The target was a DUF2147 domain-containing protein from Flavobacteriaceae.

Target sequence: MKQLLLTFLCLITLISCAQNNDEIVGTWTVKNQYYEAEYEVVEYKGKFFGKIHYYNDGKNEYKGNNEKKDYFLTDVEKKGKKYINGKMYLPGGSYYEVIFTLKNKDKLEALMTVEGQPYKETWKRKKKK

Starting antibody Fv, numbered sequentially along each chain: VH: QVQLQHSGGGLEQPGGSLRISCAASGFTYYTYVDSWVRQAPGKGLQWVSTISASGGDTHYADSVRGRFTVSRDTSKNMVYLQMNSLRVEDTALYYCVKKYLVRSFWGQGTLVTVSS VL: DIQMTQSPATLSVSPGETVTLSCRASQSVEIFLAWYRHKAGQAPMILVSGAKYRRSGAPARFSGSGYGTEFTLTITSLQSEDFAVYYCLQEDDLPETFGQGTKVEVK

The two are predicted to dock like this:
């Protein structure tokens, strides 16, 4: 009885686990007036982290390094409908505080604090072909 | 501290061409969004064109689209506005504006006069 | 394009007075609104960005307010350098667009 319920829940959660990763997890593309990039958000020990697959701002180009756990985005926590307390690091080691909101399953809004002022950008989920 | 130096203004005839430029002094870590803003005599400020920091995407006011071209030489920290098929109504003081996130920097402007 | 409408077109006031300038957008620009002071013979000077965030170098007598389509700039205790033309600029969508300006002149 207990094992059947766990098996049933695992079967449901296996279907939902393929879709039951937190919705912020995945690969996101950014294209705006400043740069284009591809980021991956992962979950680790109940928090969310971001790594760079690709970044280019016309002057600097970066390719991801999968050997390093060298995250540009750290310590994001889900709280209700928002993802708070994120630190989004610059190359020099300083960071912007960031809050994320999923506008829909494919659109993630990043709200950064830049010199005390909110600054917003949109991340779009990378679609598979 | 970013300081901007204009050049290339002057007098031109209708139908003529001018290229104006804006140079940034010093080393900059970032690629800025560059815009041109103009003020005709007795008029307010008017946005003219923008070139994105990445990818080189360009945008133009309807009044100049097809006649003006914005471009950048990142290695020289230069932004240019090529103005072709000039009209009398293009007479204005042209400012370059560099933006990075919440920061903006304005040049002193260069005067373009279009008259017969 | 987002149309920006400023009011009043002209203010005639005395030094030391407090004034409020208005800017209205034809559609929401959220907080993405800047205020500039433009004195003849000088480059425009940014005073406020993000509707209410005073920029470095802008005097403390300037304060901005608003969200969406309605915005104000308040100048307390006007100084001689404040008799100038003021522009709002929406930075939400391209093309970025200026209001037509408000001229603040000495009475």
């Amino acid at each position: 009885m207990k094992q059947l319920l766990l098996t049933f829940l695992c079967l449901i959660t296996l279907i939902s686990c393929a879709q039951n990763n937190d919705e912020i997890v995945g690969t996101w593309t950014v294209k705006n007036q400043y740069y284009e990039a591809e980021y991956e958000v992962v979950e680790y020990k109940g928090k969310f982290f971001g790594k760079i697959h690709y970044y280019n701002d016309g002057k600097n180009e970066y390719k991801g390094n999968n050997e390093k756990k060298d995250y540009f985005l750290t310590d994001v926590e889900k709280k209700g409908k928002k993802y708070i307390n994120g630190k989004m690091y610059l190359p020099g080691g300083s960071y912007y505080e960031v809050i994320f909101t999923l506008k829909n399953k494919d659109k993630l809004e990043a709200l950064m604090t830049v010199e005390g002022q909110p600054y917003k950008e949109t991340w779009k989920r990378k679609k598979k072909k | 501290q970013v300081q901007l130096q204009h050049s290339g203004g002057g007098l031109e005839q209708p139908g003529g061409s001018l290229r104006i430029s804006c140079a940034a002094s010093g080393f900059t870590y970032y690629t800025y969004v560059d815009s041109w803003v103009r003020q005709a005599p007795g008029k307010g400020l008017q946005w003219v064109s923008t070139i994105s920091a990445s990818g080189g995407d360009t945008h133009y006011a309807d009044s100049v689209r097809g006649r003006f071209t914005v471009s950048r030489d990142t290695s020289k920290n230069m932004v240019y506005l090529q103005m072709n098929s000039l009209r009398v109504e293009d007479t204005a003081l042209y400012y370059c504006v560099k933006k990075y996130l919440v920061r903006s920097f304005w040049g002193q402007g260069t005067l373009v006069t279009v008259s017969s | 394009d987002i149309q920006m409408t400023q009011s009043p077109a002209t203010l005639s006031v005395s030094p030391g007075e407090t004034v409020t300038l208005s800017c209205r957008a034809s559609q929401s620009v959220e907080i993405f609104l800047a205020w500039y002071r433009h004195k003849a013979g000088q480059a425009p000077m940014i005073l406020v960005s993000g509707a209410k965030y005073r920029r470095s170098g802008a005097p403390a007598r300037f304060s901005g307010s608003g969200y969406g389509t309605e915005f104000t700039l308040t100048i307390t205790s006007l100084q001689s350098e404040d008799f100038a033309v003021y522009y709002c600029l929406q930075e939400d969508d391209l093309p970025e667009t200026f209001g037509q300006g408000t001229k603040v002149e000495v009475k």

All structures and mutation effects came from computation, not from experimental measurement.

Design 1, heavy-chain Tyr100→Arg, scored below the starting baseline. The CDR-H3 tyrosine had rested against target Tyr34, which arginine hardly reached, and neighbouring heavy-chain Leu101 also lost its packing there. New contacts from heavy-chain Thr31 to target Asp57 and Lys59 did not compensate, suggesting that Tyr34 was better served by an aromatic partner than by a flexible cation.

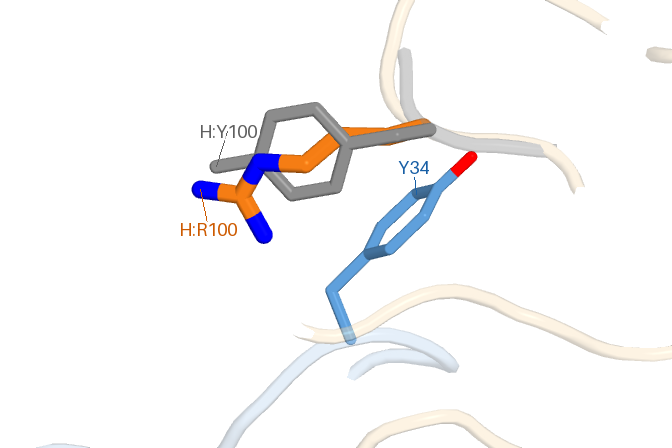
Heavy-chain Tyr100→Arg beside target Tyr34, with the old side chain gray, the new one orange and the target blue. Only one of the repeated predictions is pictured each time, with dashes for its possible hydrogen bonds; some don't hold up in repeat predictions, and the text doesn't count them.

Design 2, light-chain Tyr53→Ile, was predicted to bind better and became the baseline. In CDR-L2, tyrosine had spanned target Gly116, Gln117 and Pro118, whereas isoleucine touched only Gln117. Light-chain Arg55 gained packing on target Gln117 and light-chain Phe32 on Leu111, while light-chain Glu30 switched its salt bridge from Lys120 to Lys103. Heavy-chain packing on target Pro91 and Tyr35 disappeared. The smaller side chain may have let the light chain settle more favorably.

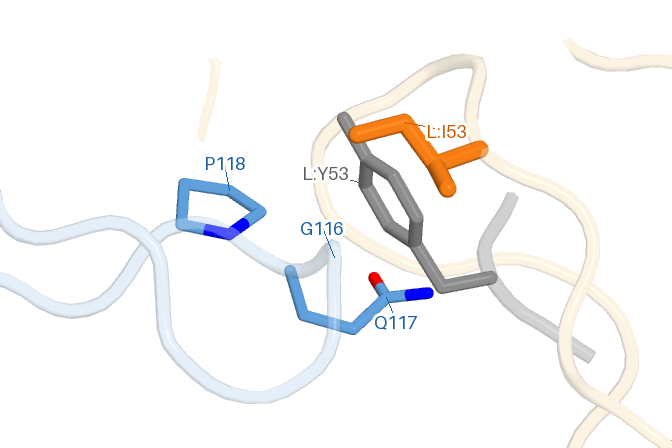
Light-chain Tyr53→Ile with target Gly116, Gln117 and Pro118.

In design 3, light-chain Ile31→Glu was predicted to weaken binding. Both side chains lay against target Pro118 from CDR-L1, but a carboxylate was probably a poorer match for the nonpolar proline ring. Light-chain Asp92 also lost a backbone hydrogen bond to target Lys120, and the salt bridge from light-chain Glu30 moved back to that lysine.

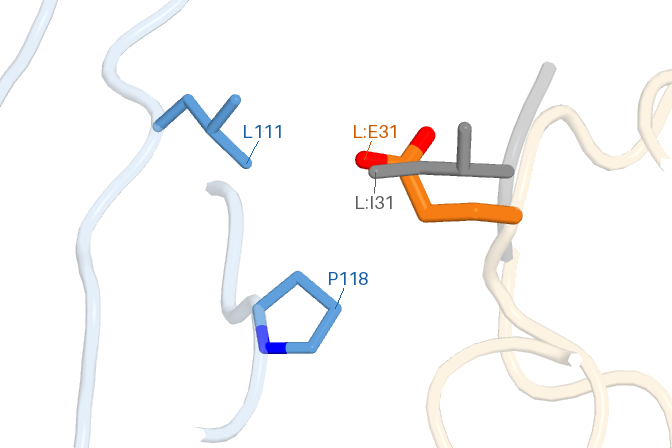
Light-chain Ile31→Glu near target Leu111 and Pro118.

Design 4 combined heavy-chain Thr31→Val + Ala53→Trp + His59→Thr with light-chain Arg55→Ser and was expected to be a weaker binder. The CDR-H2 tryptophan kept alanine's backbone hydrogen bond with target Gln33, bonded to the Asn32 backbone and spread across Gln33 to Glu36 and Asn56 to Gly58. Heavy-chain positions 31 and 59 remained peripheral. However, light-chain Ser55 gave up most of arginine's contact with target Gln117, and heavy-chain Leu101 lost its backbone hydrogen bond to Tyr34. These losses may have outweighed the wider footprint, though no mutation was tested alone.

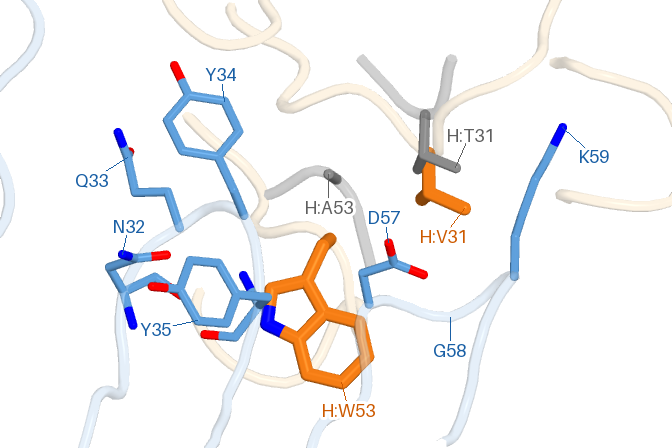
Heavy-chain Ala53→Trp + Thr31→Val with target Asn32 to Tyr35 and Asp57 to Lys59.

Design 5, heavy-chain Lys99→Arg + Arg103→Ile with light-chain Glu30→Arg + Leu94→Phe, scored far below the baseline. It could not be placed reliably on the target, so its contacts were unknown. In the baseline, heavy-chain Lys99 made a backbone hydrogen bond to target Tyr34 and heavy-chain Arg103 paired with Glu115. Light-chain Glu30 paired with target Lys103, close to the like-charged Glu109, and light-chain Leu94 lay against Gln33. Lost charge pairs or added bulk could have contributed, but the cause was unresolved.

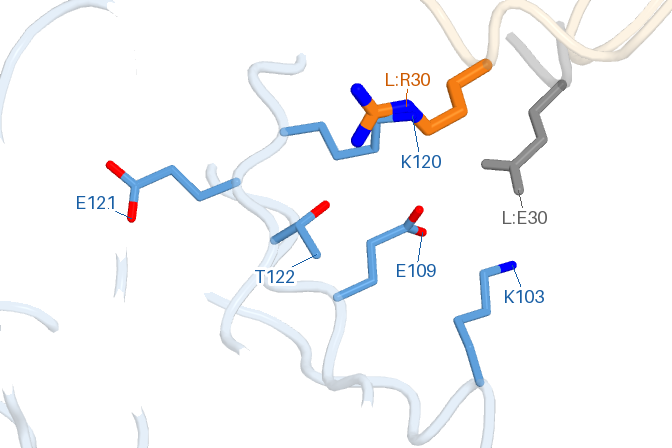
Light-chain Glu30→Arg laid onto the baseline pose, near target Lys103, Glu109 and Lys120.

Heavy-chain Ala53→Asp, design 6, was predicted to be harmful. Alanine had held a backbone-to-backbone hydrogen bond with target Gln33 and nestled against Tyr34. Aspartate only grazed these residues, and heavy-chain Tyr100 lost its hold on Tyr34, although CDR-H1 gained contacts with target Asp57 and Lys59. A negative charge was probably ill suited to a site near both an aromatic ring and Asp57.

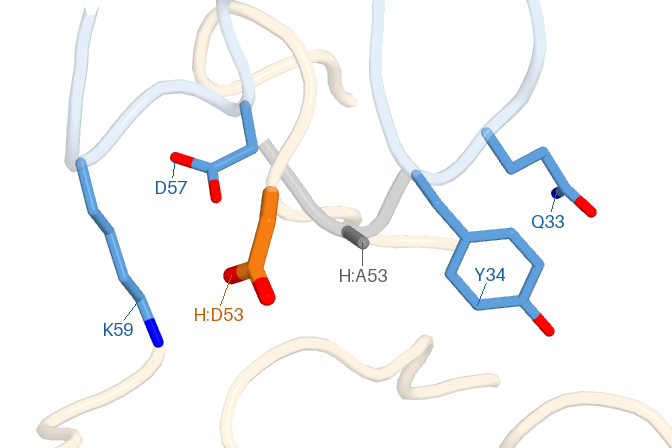
Heavy-chain Ala53→Asp among target Gln33, Tyr34, Asp57 and Lys59.

Design 7 carried heavy-chain Ser54→Asn with light-chain Ser49→Gly + Gly50→Ser + Leu94→His and was predicted to bind much worse. No dependable model of the complex emerged. Previously, light-chain Ser49, a framework residue, had hydrogen-bonded to target Gln117, and light-chain Leu94 in CDR-L3 had covered Gln33, while the other mutated positions made only glancing contact. Removing the serine hydroxyl or the nonpolar leucine was a plausible cause, but neither was isolated.

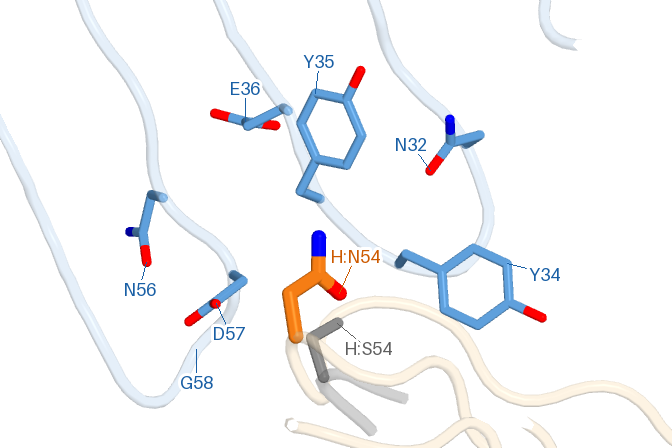
Heavy-chain Ser54→Asn with nearby target residues, including Asn32, Tyr35 and Asp57.

Design 8, heavy-chain Thr31→Lys + Ala53→Val + Gly56→Arg with light-chain Asp93→Glu, scored above the baseline, and all four mutations were carried forward. In CDR-H1, threonine had merely brushed the target, whereas lysine hydrogen-bonded to target Tyr55 and formed a salt bridge with Asp57. In CDR-H2, heavy-chain Arg56 paired with target Glu36 where glycine had made no lasting contact, and heavy-chain Val53 preserved alanine's interactions with Gln33 and Tyr34. Heavy-chain Tyr30 gained packing on target Lys59, while light-chain position 93 stayed out of contact. Positive charges reaching this acidic patch offered a likely explanation, although the gain belonged to the set as a whole.

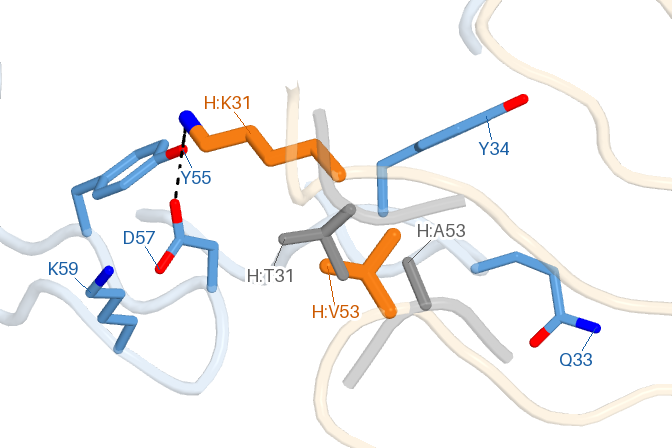
Heavy-chain Ala53→Val + Thr31→Lys with target Gln33, Tyr34, Tyr55, Asp57 and Lys59.

In design 9, heavy-chain Ser52→Asn was predicted to be harmless, scoring about level with the baseline, and was not kept. Both small polar side chains sat against target Gln33 from CDR-H2, and the amide added no new interaction.

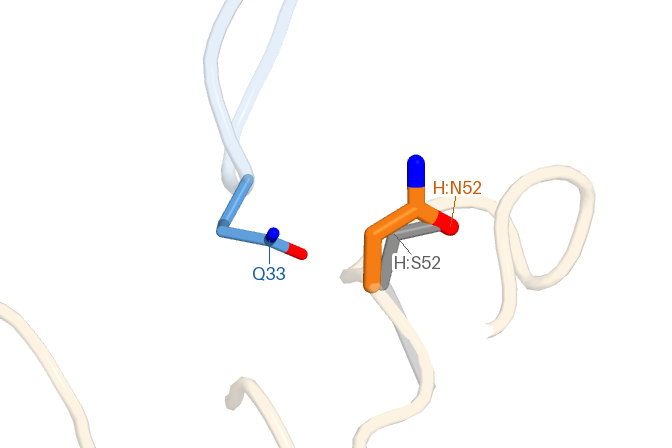
Heavy-chain Ser52→Asn beside target Gln33.

Design 10 joined heavy-chain Thr28→Ser + Lys31→Pro + Val102→Thr to light-chain Ile53→Tyr and was predicted to bind worse. Proline removed lysine's bonds to target Tyr55 and Asp57. Heavy-chain Thr102 still touched target Val114 and Gln117 but brought a hydroxyl to a partly nonpolar surface, and heavy-chain position 28 had no stable contact either way. The restored light-chain tyrosine lay on target Pro118 instead of Gln117. Packing on target Lys59 and Glu115 was also lost. Losing the lysine and reversing design 2 were both likely costs, though their shares could not be separated.

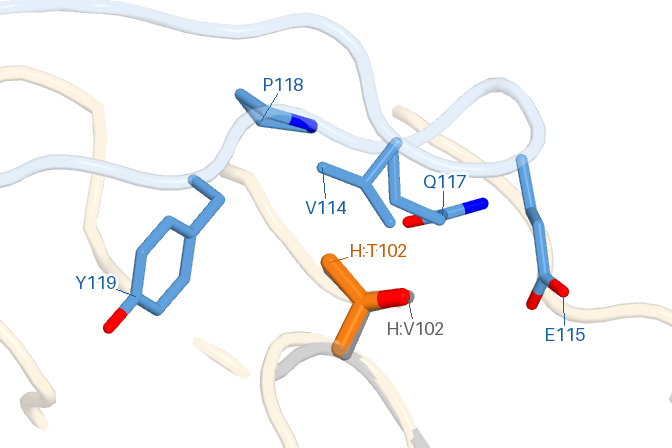
Heavy-chain Val102→Thr with target Val114, Glu115 and Gln117 to Tyr119.

Design 11, heavy-chain Ser104→Pro, was predicted to strengthen binding and became the baseline. Neither residue at this CDR-H3 position made sustained contact with the target. Light-chain Phe32 gained packing on target Pro118, heavy-chain Arg103 lost packing on Glu115 while keeping its salt bridge, and light-chain Asp92 lost its backbone hydrogen bond to Lys120. These shifts did not explain the gain. Proline may have stiffened the loop in a useful shape.

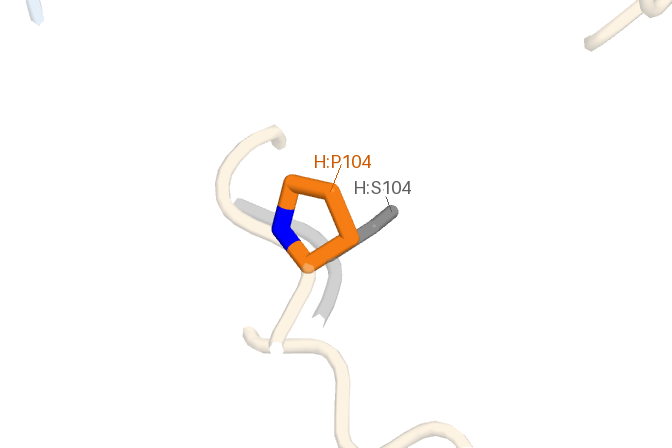
Heavy-chain Ser104→Pro, with no target residue near enough to be shown.

With heavy-chain Leu101→Glu, design 12 scored below the baseline. The CDR-H3 leucine had sat among target Tyr34, Tyr96, Val114 and Tyr119. Glutamate kept the backbone hydrogen bond to Tyr34 and added a hydrogen bond to Tyr96, but both it and heavy-chain Tyr100 stopped packing against Tyr34. The new bond probably could not repay the cost of placing a charge in this hydrophobic cluster.

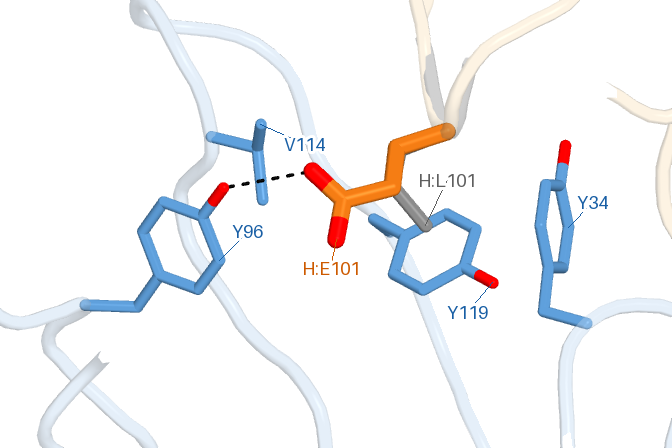
Heavy-chain Leu101→Glu among target Tyr34, Tyr96, Val114 and Tyr119.

Design 13, heavy-chain Ser54→Arg + Arg56→Tyr + Arg103→Gly with light-chain Arg55→Leu, was expected to be a much weaker binder. Heavy-chain Arg54 formed a salt bridge with target Glu36 that serine had lacked. Heavy-chain Arg56 had by now been only skimming that patch, and tyrosine fell out of contact. Glycine abolished the salt bridge to target Glu115, while heavy-chain Lys99 lost its bond to Tyr34 and heavy-chain Val102 its packing on Tyr119. Around target Gln117, light-chain Leu55 kept its packing, Ser49 gained some and Ile53 lost it. Disruption of CDR-H3 seemed the likeliest cause, though it was not isolated.

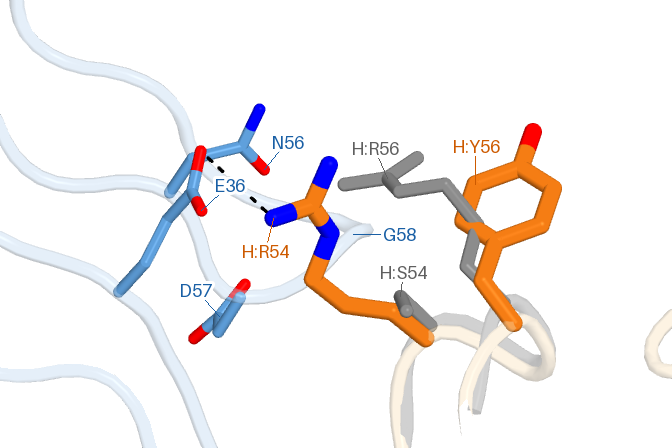
Heavy-chain Ser54→Arg + Arg56→Tyr near target Glu36, Asn56, Asp57 and Gly58.

Design 14, heavy-chain Val33→His, was predicted to be very harmful. Histidine retained the CDR-H1 valine's contacts with target Gln33 and Tyr34 and added a hydrogen bond to Tyr34. Yet heavy-chain Tyr100 came away from Tyr34, and heavy-chain Leu101 from target Tyr96. The larger, more polar ring may have displaced CDR-H3.

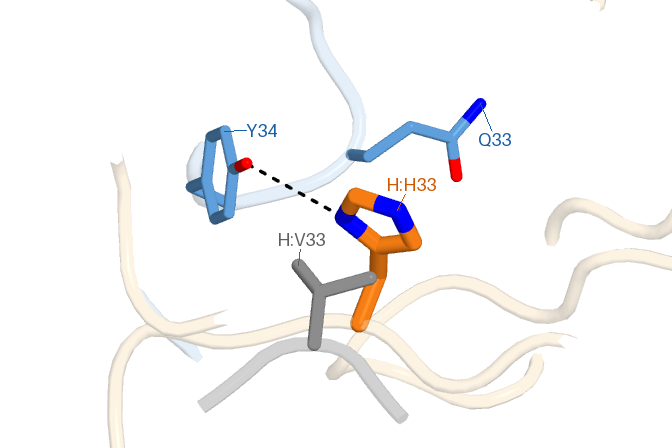
Heavy-chain Val33→His beside target Gln33 and Tyr34.

Design 11 was the best overall and scored far above the start, with a confidently predicted interface. It carried heavy-chain Thr31→Lys + Ala53→Val + Gly56→Arg + Ser104→Pro and light-chain Tyr53→Ile + Asp93→Glu.

Final sequence: VH: QVQLQHSGGGLEQPGGSLRISCAASGFTYYKYVDSWVRQAPGKGLQWVSTISVSGRDTHYADSVRGRFTVSRDTSKNMVYLQMNSLRVEDTALYYCVKKYLVRPFWGQGTLVTVSS VL: DIQMTQSPATLSVSPGETVTLSCRASQSVEIFLAWYRHKAGQAPMILVSGAKIRRSGAPARFSGSGYGTEFTLTITSLQSEDFAVYYCLQEDELPETFGQGTKVEVK

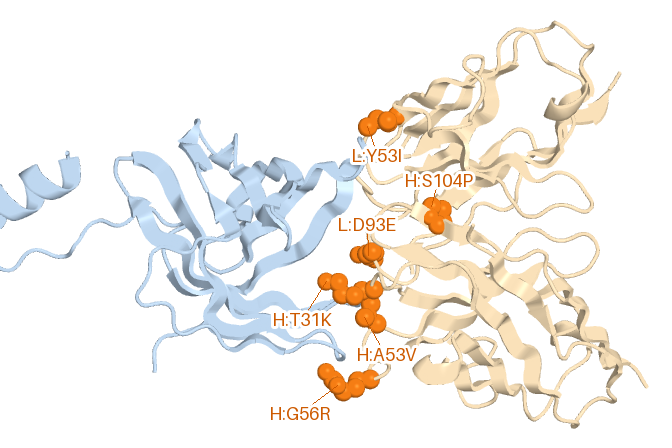
The final complex, with the target pale blue, the binder pale orange and the side chains changed from the start as orange spheres.

The predictions favored a nonpolar core around target Tyr34, built from heavy-chain residues: an aromatic at 100, leucine at 101, and compact side chains at 33 and 53, with Val102 alongside on target Val114 and Tyr119. Around it, they favored complementary charges, with heavy-chain Lys31 facing target Asp57, heavy-chain Arg103 facing Glu115 and light-chain Asp92 facing Lys120. Isoleucines at light-chain 31 and 53 suited target Pro118 and Gln117. Proline was preferred at heavy-chain 104, while heavy-chain 52 accepted serine or asparagine.

The predictions disfavored acidic residues at heavy-chain 53 and 101 or light-chain 31, arginine at heavy-chain 100 and histidine at heavy-chain 33. Extra hydrogen bonds or a wider footprint brought no predicted benefit when CDR-H3's contacts with target Tyr34 were disturbed.